A minibinder against pyridoxal phosphate homeostasis protein

Our target was the pyridoxal phosphate homeostasis protein from Pseudomonadota.

The target sequence: MTTILQQLYQVQTRIAAAITAHQRTPDSVQLLAVSKTKAASSILTAYQAGQRQFGENYVQEALDKIIALRDDCPEISWHLIGPLQSNKTRAVAEHFDWVQSVDRLKIAQRLNEQRPADLAPLNICIQVNISQEANKSGVLPEQVAELAEQVSQLPNICLRGLMAIPEATDKVAQLTAQLVELKQLFDRMTEKYSTVDTLSMGMSNDLELAIECGSTLVRVGTAIFGTRHA

The starting binder, a minibinder of 81 residues: DRDRDRDRDRDRDEERYLRARDELVLQFYLAMRYILRQLAKSGKMTPREIAKFAQDMLKAFNAVLDAMDKAFEEYLERRRR

Modelled complex:
């Protein structure tokens, strides 16, 4: 009988081992539990086990869960990690804590305009198309600096760093090259913006390599929320 | 009503088992953090060896949990008879 708590701490053990193996400081890497398609009850179980950061891909599904869990799970930090259309920016600005998928100024401007003044600034990562594939979300690496400067001037959002989903490959060298390039972009941002502390890269199959390359936030879904019957 | 009392006793036993099981999972995680830190301090293990150690320990711990679950289910089945 495999439980969400068991799987959560198995992932945390993998993170701790990678942190230790690569001489990172103990708190340098956080876990985002990716809860798309999971019921509110599964999120509640993970929250009771200590998880506080949850990632969602689809705005309406996420809003339903945010509302359902507000009273029972008041400390959740909600991240939108999926694409954000202009017509959904108000709901996101009103209910999320992070948007990791910002890849154009228009979206950042709408989020800034629509973030209620009585809430803390909305935390933002710029999504990078590190593989440079034409059909993928994110800005090209050479576009990061300009967008970061524009976002940094918006008072109701807070530039926190970068997010990427590297191209899937069975070649470790190709994956490593993408992760290293992301880290180099991130380091340049940390030199310029004191708010930048988040490099969101690495998922269940490559989180150890991502941590080796400098990730500060890894995103894990089915490895946490899957359940086995005995 | 003896059957209802036995059902409530089994439910209470299962609740206590699951709580203790969850605590064991947390304690294993905390122990792993400590052990990994000590192994890294020794300087005698490569990152690959540390990762392998953690993988092997997770596999062994999951096998222990499976054995515990089986023994507890057998205990519950005896109480039904």
């Amino acid at each position: 009988m495999t439980t969400i708590l068991q799987q959560l701490y198995q992932v945390q053990t993998r993170i701790a081992a990678a942190i230790t193996a690569h001489q990172r400081t103990p708190d340098s890497v956080q876990l985002l539990a990716v809860s798309k398609t999971k019921a509110a009850s599964s999120i509640l179980t993970a929250y009771q086990a200590g998880q506080r950061q949850f990632g969602e891909n689809y705005v309406q599904e996420a809003l339903d869960k945010i509302i359902a869990l507000r009273d029972d799970c008041p400390e959740i930090s909600w991240h939108l990690i999926g694409p954000l259309q202009s017509n959904k920016t108000r709901a996101v600005a009103e209910h999320f804590d992070w948007v990791q998928s910002v890849d154009r100024l228009k979206i950042a401007q709408r989020l800034n305009e629509q973030r209620p003044a009585d809430l803390a600034p909305l935390n933002i990562c710029i999504q990078v198309n590190i593989s440079q594939e034409a059909n993928k979300s994110g800005v090209l690496p050479e576009q990061v600096a300009e967008l970061a400067e524009q976002v940094s001037q918006l008072p109701n959002i807070c530039l926190r760093g970068l997010m990427a989903i590297p191209e899937a490959t069975d070649k470790v060298a190709q994956l490593t090259a993408q992760l290293v390039e992301l880290k180099q972009l991130f380091d340049r941002m940390t030199e310029k913006y004191s708010t930048v502390d988040t490099l969101s890269m690495g998922m269940s199959n490559d989180l150890e390599l991502a941590i080796e390359c400098g990730s500060t936030l890894v995103r894990v879904g089915t490895a946490i929320f899957g359940t086995r019957h005995a | 009503d003896r059957d209802r009392d036995r059902d409530r006793d089994r439910d209470r036993d299962e609740e206590r088992y699951l709580r203790a099981r969850d605590e064991l999972v947390l304690q294993f995680y905390l122990a792993m953090r400590y052990i990994l830190r000590q192994l890294a301090k020794s300087g005698k293990m490569t990152p690959r060896e540390i990762a392998k150690f953690a993988q092997d320990m997770l596999k062994a711990f999951n096998a222990v949990l499976d054995a515990m679950d089986k023994a507890f289910e057998e205990y519950l089945e005896r109480r039904r008879r």

Every structure and binding outcome here came from computation, and none was measured.

We began with A54N in the binder's second helix, and predicted binding dropped sharply. The alanine had only grazed the target's A17, and with asparagine the binder could no longer be placed on the target with confidence. A larger, polar side chain may have been hard to fit in that spot. The starting design remained our reference, the best so far and the base for the next step.

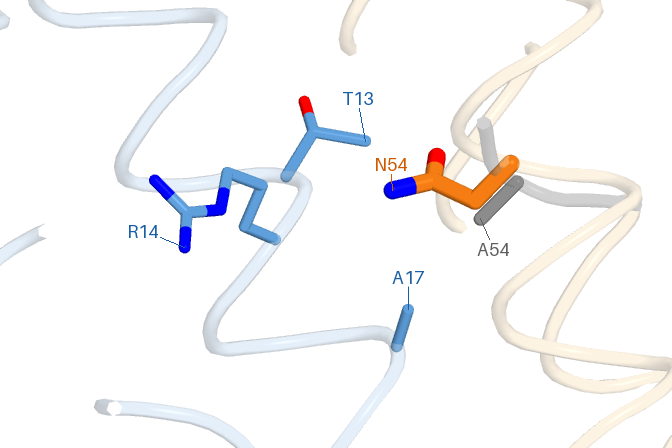
A54N near target T13, R14 and A17, with the old side chain in gray, the new one in orange and the target's residues in blue. Dashes in these pictures mark polar contacts in a single prediction; the description keeps to bonds found in a majority of the models.

Next came R21H+D22Y in the first helix, and predicted binding worsened greatly. The binder's R21 had made hydrogen bonds to the target's Q6 and to the backbone of its M1, while binder D22 lay against target L5. The variant had no reliable bound arrangement. Histidine lacks arginine's reach and tyrosine is much bulkier than aspartate, so either could have been responsible.

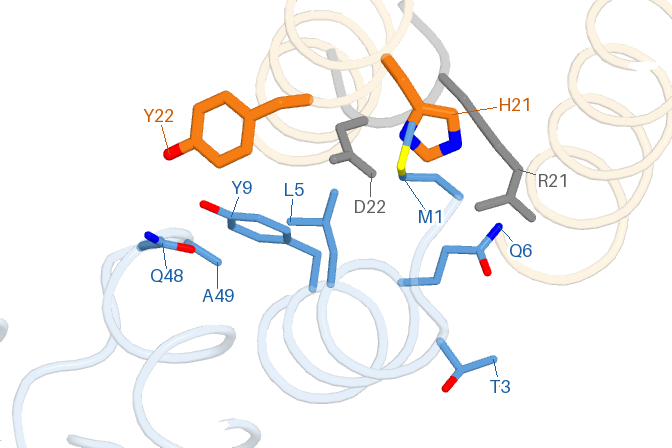
R21H+D22Y with target M1, T3, L5, Q6, Y9, Q48 and A49.

For L58W, in the second helix, the model expected binding to rise. Leucine had rested against the target's Q10 and T13. Tryptophan kept both, reached target Y9 and added a hydrogen bond to T13. Its broad ring, which carries a hydrogen-bond donor, seemed well suited to this mix of aromatic and polar side chains.

Elsewhere, binder A40 gained contact with target T20, while binder L18, Y29 and L36 lost their contacts with target M1, T13 and T20, respectively. The trade was favorable overall, and L58W became the reference.

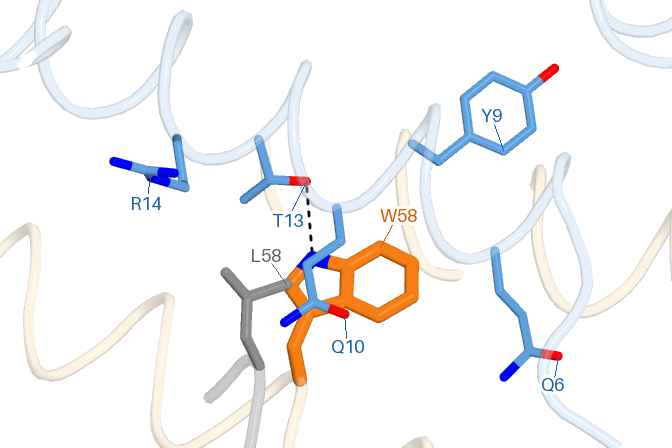
L58W with target Q6, Y9, Q10, T13 and R14.

In the L26N+Y29I variant, predicted recognition of the target was far poorer. Both first-helix residues had leaned on the target's Y9, and the binder's Y29 had also touched target Q12. No dependable complex emerged after the change. Trading a leucine for a polar amide and an aromatic ring for a shorter branch plausibly stripped the cover from Y9, though we could not separate the two effects.

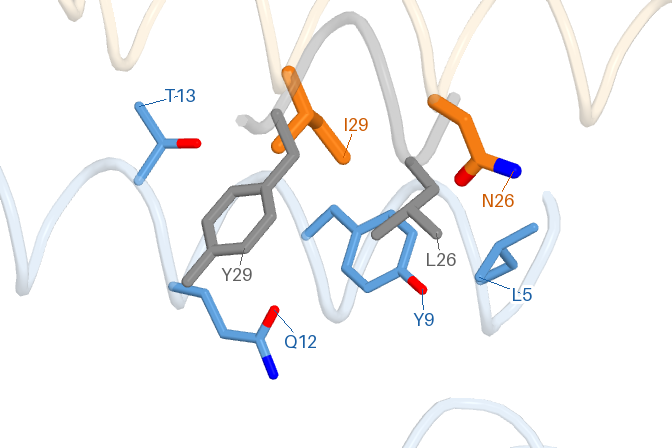
L26N+Y29I with target L5, Y9, Q12 and T13.

According to the prediction, L26F+L36H made the binder much worse at holding the target. In the reference, these first-helix leucines met target Y9 and A17, respectively. The variant docked differently: its F26 lay against target L5, Q48 and A49, and its H36 touched target Y9 and T13, with a hydrogen bond to Y9. Those new contacts belonged to a less favorable arrangement, so we kept the reference.

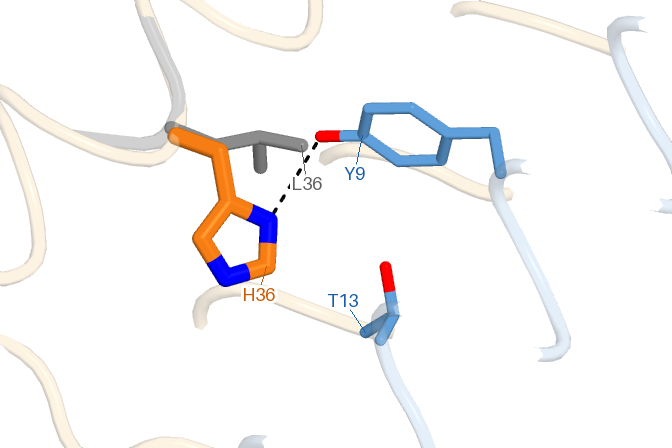
L36H with target Y9 and T13, the old binder laid onto the new pose.

Given Y29W+A54S, predicted binding stayed about level. The binder's W29 preserved the tyrosine's contacts with target Y9 and Q12 and extended to T13 and A16. Serine at 54, like alanine, only brushed target T13 and A17. Binder V25 also gained target Y9, and binder L36 gained target A16 and a backbone hydrogen bond to T20. An aromatic ring at 29 and a small residue at 54 thus appeared acceptable together, but the extra contacts brought no clear benefit, and neither replacement was kept.

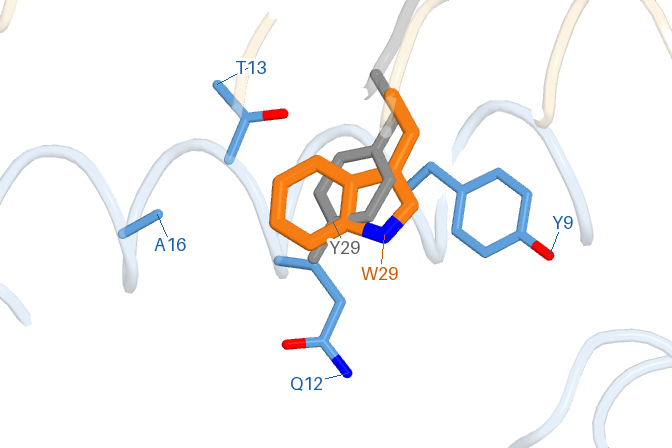
Y29W with target Y9, Q12, T13 and A16.

The next step was A40L+A54P, and predicted binding worsened. Leucine at 40, in the first helix, touched target T20 as alanine had, and proline at 54 pressed against target T13. Some contacts appeared elsewhere, including a hydrogen bond from binder Y29 to target Q12. However, binder L36 lost target A17, and binder P47 lost target A21 and H22. Proline tends to distort a helix, which might explain the loosening at that end, but the leucine could also have contributed.

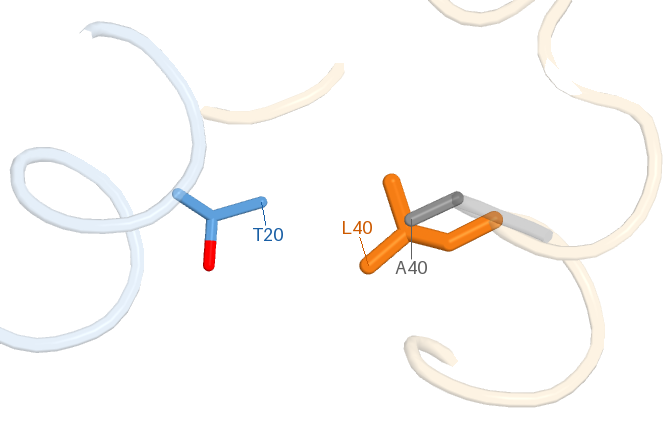
A40L with target T20, the old binder laid onto the new pose.

For D22M+W58H, the model expected binding to fall steeply. The binder's D22 had touched target L5, and its W58 had spanned target Y9, Q10 and T13. With both replaced, the model found no convincing way to dock the binder. Histidine offers much less surface than tryptophan, and methionine removed a charge at 22, so there were two plausible causes.

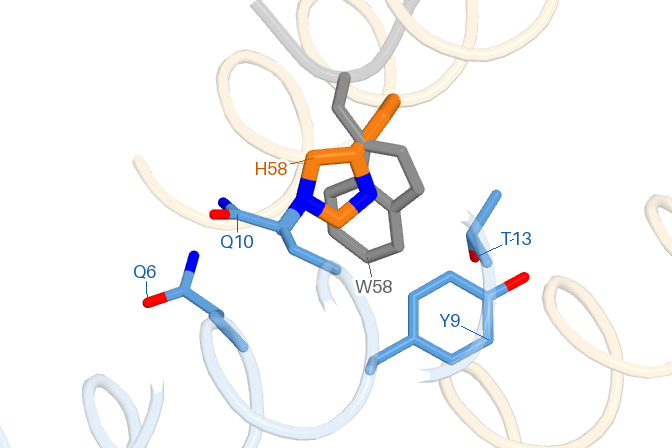
W58H with target Q6, Y9, Q10 and T13.

In the D11R variant, predicted recognition was intact. This position, early in the binder's first helix, had no lasting contact with the target as either aspartate or arginine. That probably explained why even a charge reversal mattered so little, and the reference stood.

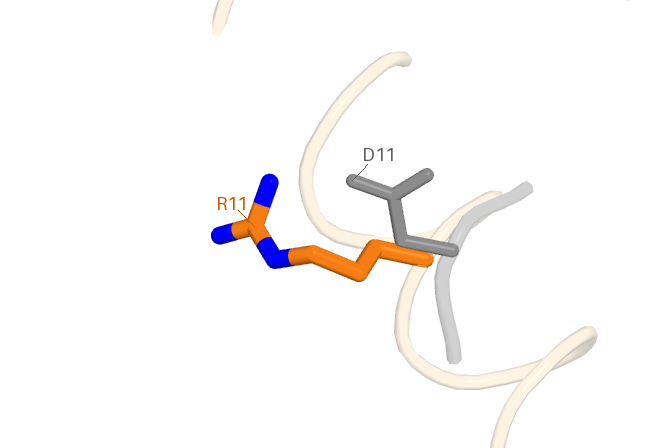
D11R, with no target residue close enough to be drawn.

According to the prediction, M32F made the binder far worse at holding the target. Both side chains sat against target T13 from the first helix, and binder V25 even gained contact with target Y9. The contacts did not explain the loss. One possibility was that a rigid ring fitted poorly where flexible methionine could adapt.

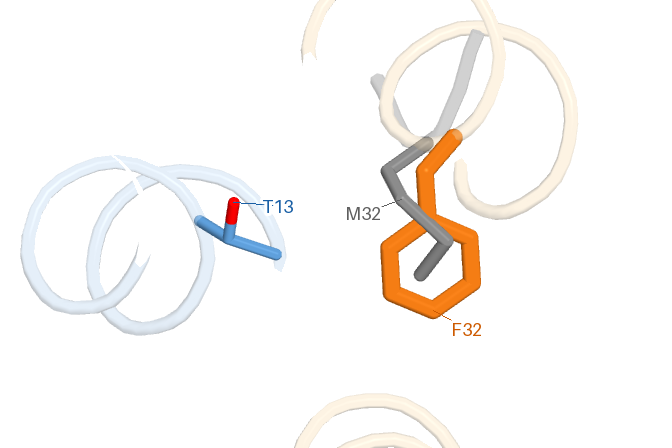
M32F with target T13.

With A40Q, predicted binding stayed roughly level. The binder's glutamine still touched target T20, and it added hydrogen bonds from its own backbone to target Q23 and to the backbone of target R24. Binder L36 and I50 also made new contacts around target T20. Hydrogen bonds at the rim of an interface compete with water, which may be why these earned so little. We did not carry the replacement forward.

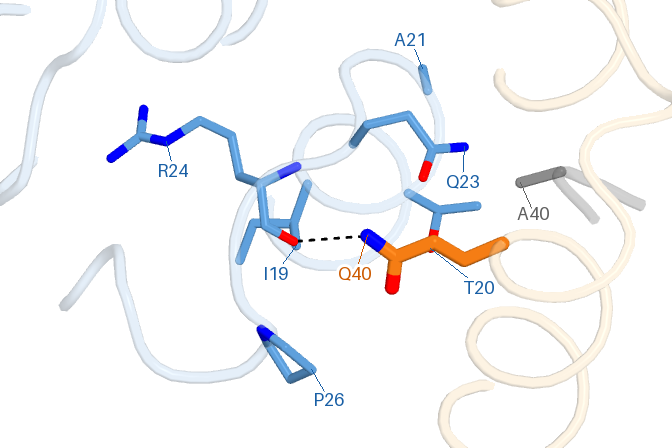
A40Q with target I19, T20, A21, Q23, R24 and P26.

Then came R21T, and predicted binding worsened. Threonine touched target M1 and kept the hydrogen bond to its backbone, but lost the one to target Q6. Binder D69 also lost its hydrogen bond to the M1 backbone. New links from binder D22 to target T2 and from binder D66 to target R228 did not compensate. This single replacement suggested that arginine's reach, bridging M1 and Q6, was valuable.

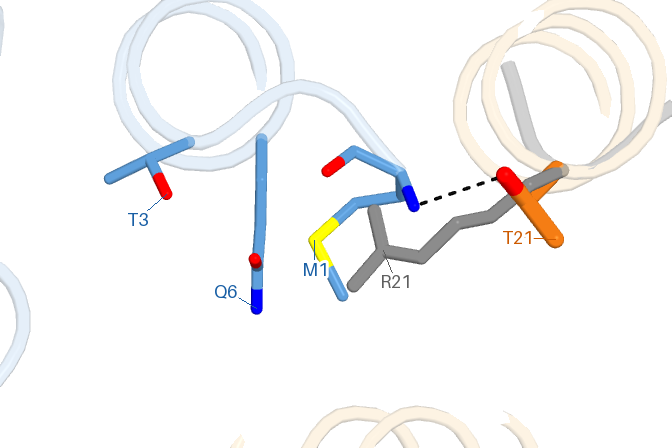
R21T with target M1, T3 and Q6.

For R19A+A40G, the model expected binding to hold. Position 19, in the binder's first helix, made no persistent target contact before or after. Glycine at 40 nearly gave up target T20, while binder V25 and L36 gained target Y9 and A16, respectively. Together with the glutamine result, this suggested that the side chain at 40 contributed little. The reference was unchanged.

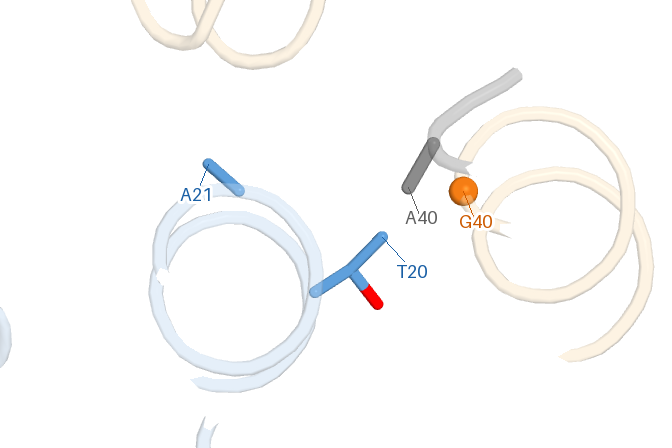
A40G with target T20 and A21.

In the D22L variant, predicted recognition was much poorer. The aspartate had lain against target L5, so leucine might have seemed a natural partner, yet no trustworthy complex formed. Tyrosine and methionine here had accompanied the same result, and this time the position was changed alone. The contact with L5 did not explain it, but aspartate's small size or its charge may have helped to set the binder's orientation.

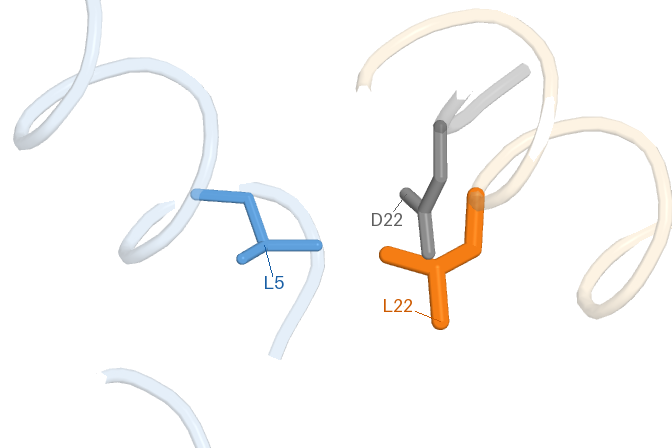
D22L with target L5.

According to the prediction, E14L+A51I made the binder better at holding the target. Position 14, in the first helix, stayed clear of the target as either residue. At 51, in the second helix, alanine had made no stable contact, whereas isoleucine reached target A17, A18, A21 and E208. Binder L18 also regained target M1, and binder V25 gained target Y9.

Small alanines on a target helix leave room for a branched hydrophobic side chain, so I51 was the likelier contributor, although neither replacement was tried alone. Both were carried forward.

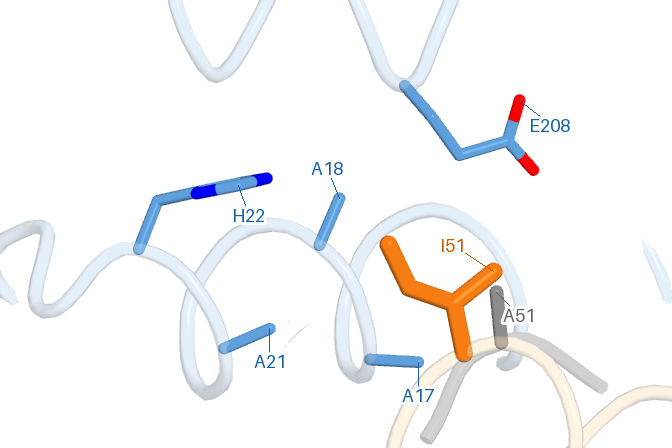
A51I with target A17, A18, A21, H22 and E208.

That left E14L+A51I+L58W as the best design overall, with a confidently modelled interface and better predicted binding than the start.

Its sequence: DRDRDRDRDRDRDLERYLRARDELVLQFYLAMRYILRQLAKSGKMTPREIIKFAQDMWKAFNAVLDAMDKAFEEYLERRRR

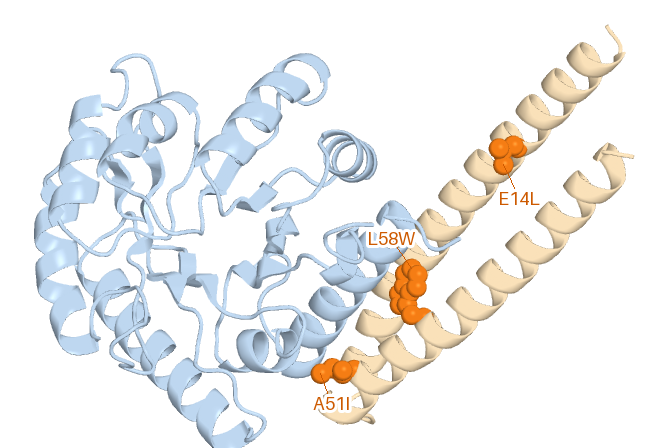
The whole final complex, with the target in pale blue, the binder in pale orange and the side chains that differ from the start as orange spheres.

So what did this target want? The predictions favored two binder helices laid along its N-terminal helix. Near the target's M1, L5 and Q6, they favored a long hydrogen-bond donor, R21, with aspartate beside it at 22. In the middle, they favored tryptophan at 58 across target Y9, Q10 and T13, and flexible methionine at 32. Binder N62, never varied, supplied hydrogen bonds to target Q6 and Q10. Paired replacements more tentatively supported leucines at 26 and 36, an aromatic ring at 29, and isoleucine at 51 against the target's alanine patch.

The predictions disfavored bulky or hydrophobic replacements at 22, a shorter side chain at 21, phenylalanine at 32 and asparagine at 54, where only alanine and serine appeared in designs that held up. Binder positions 11, 19 and 40 looked tolerant, and extra contacts alone were no guarantee of better predicted binding.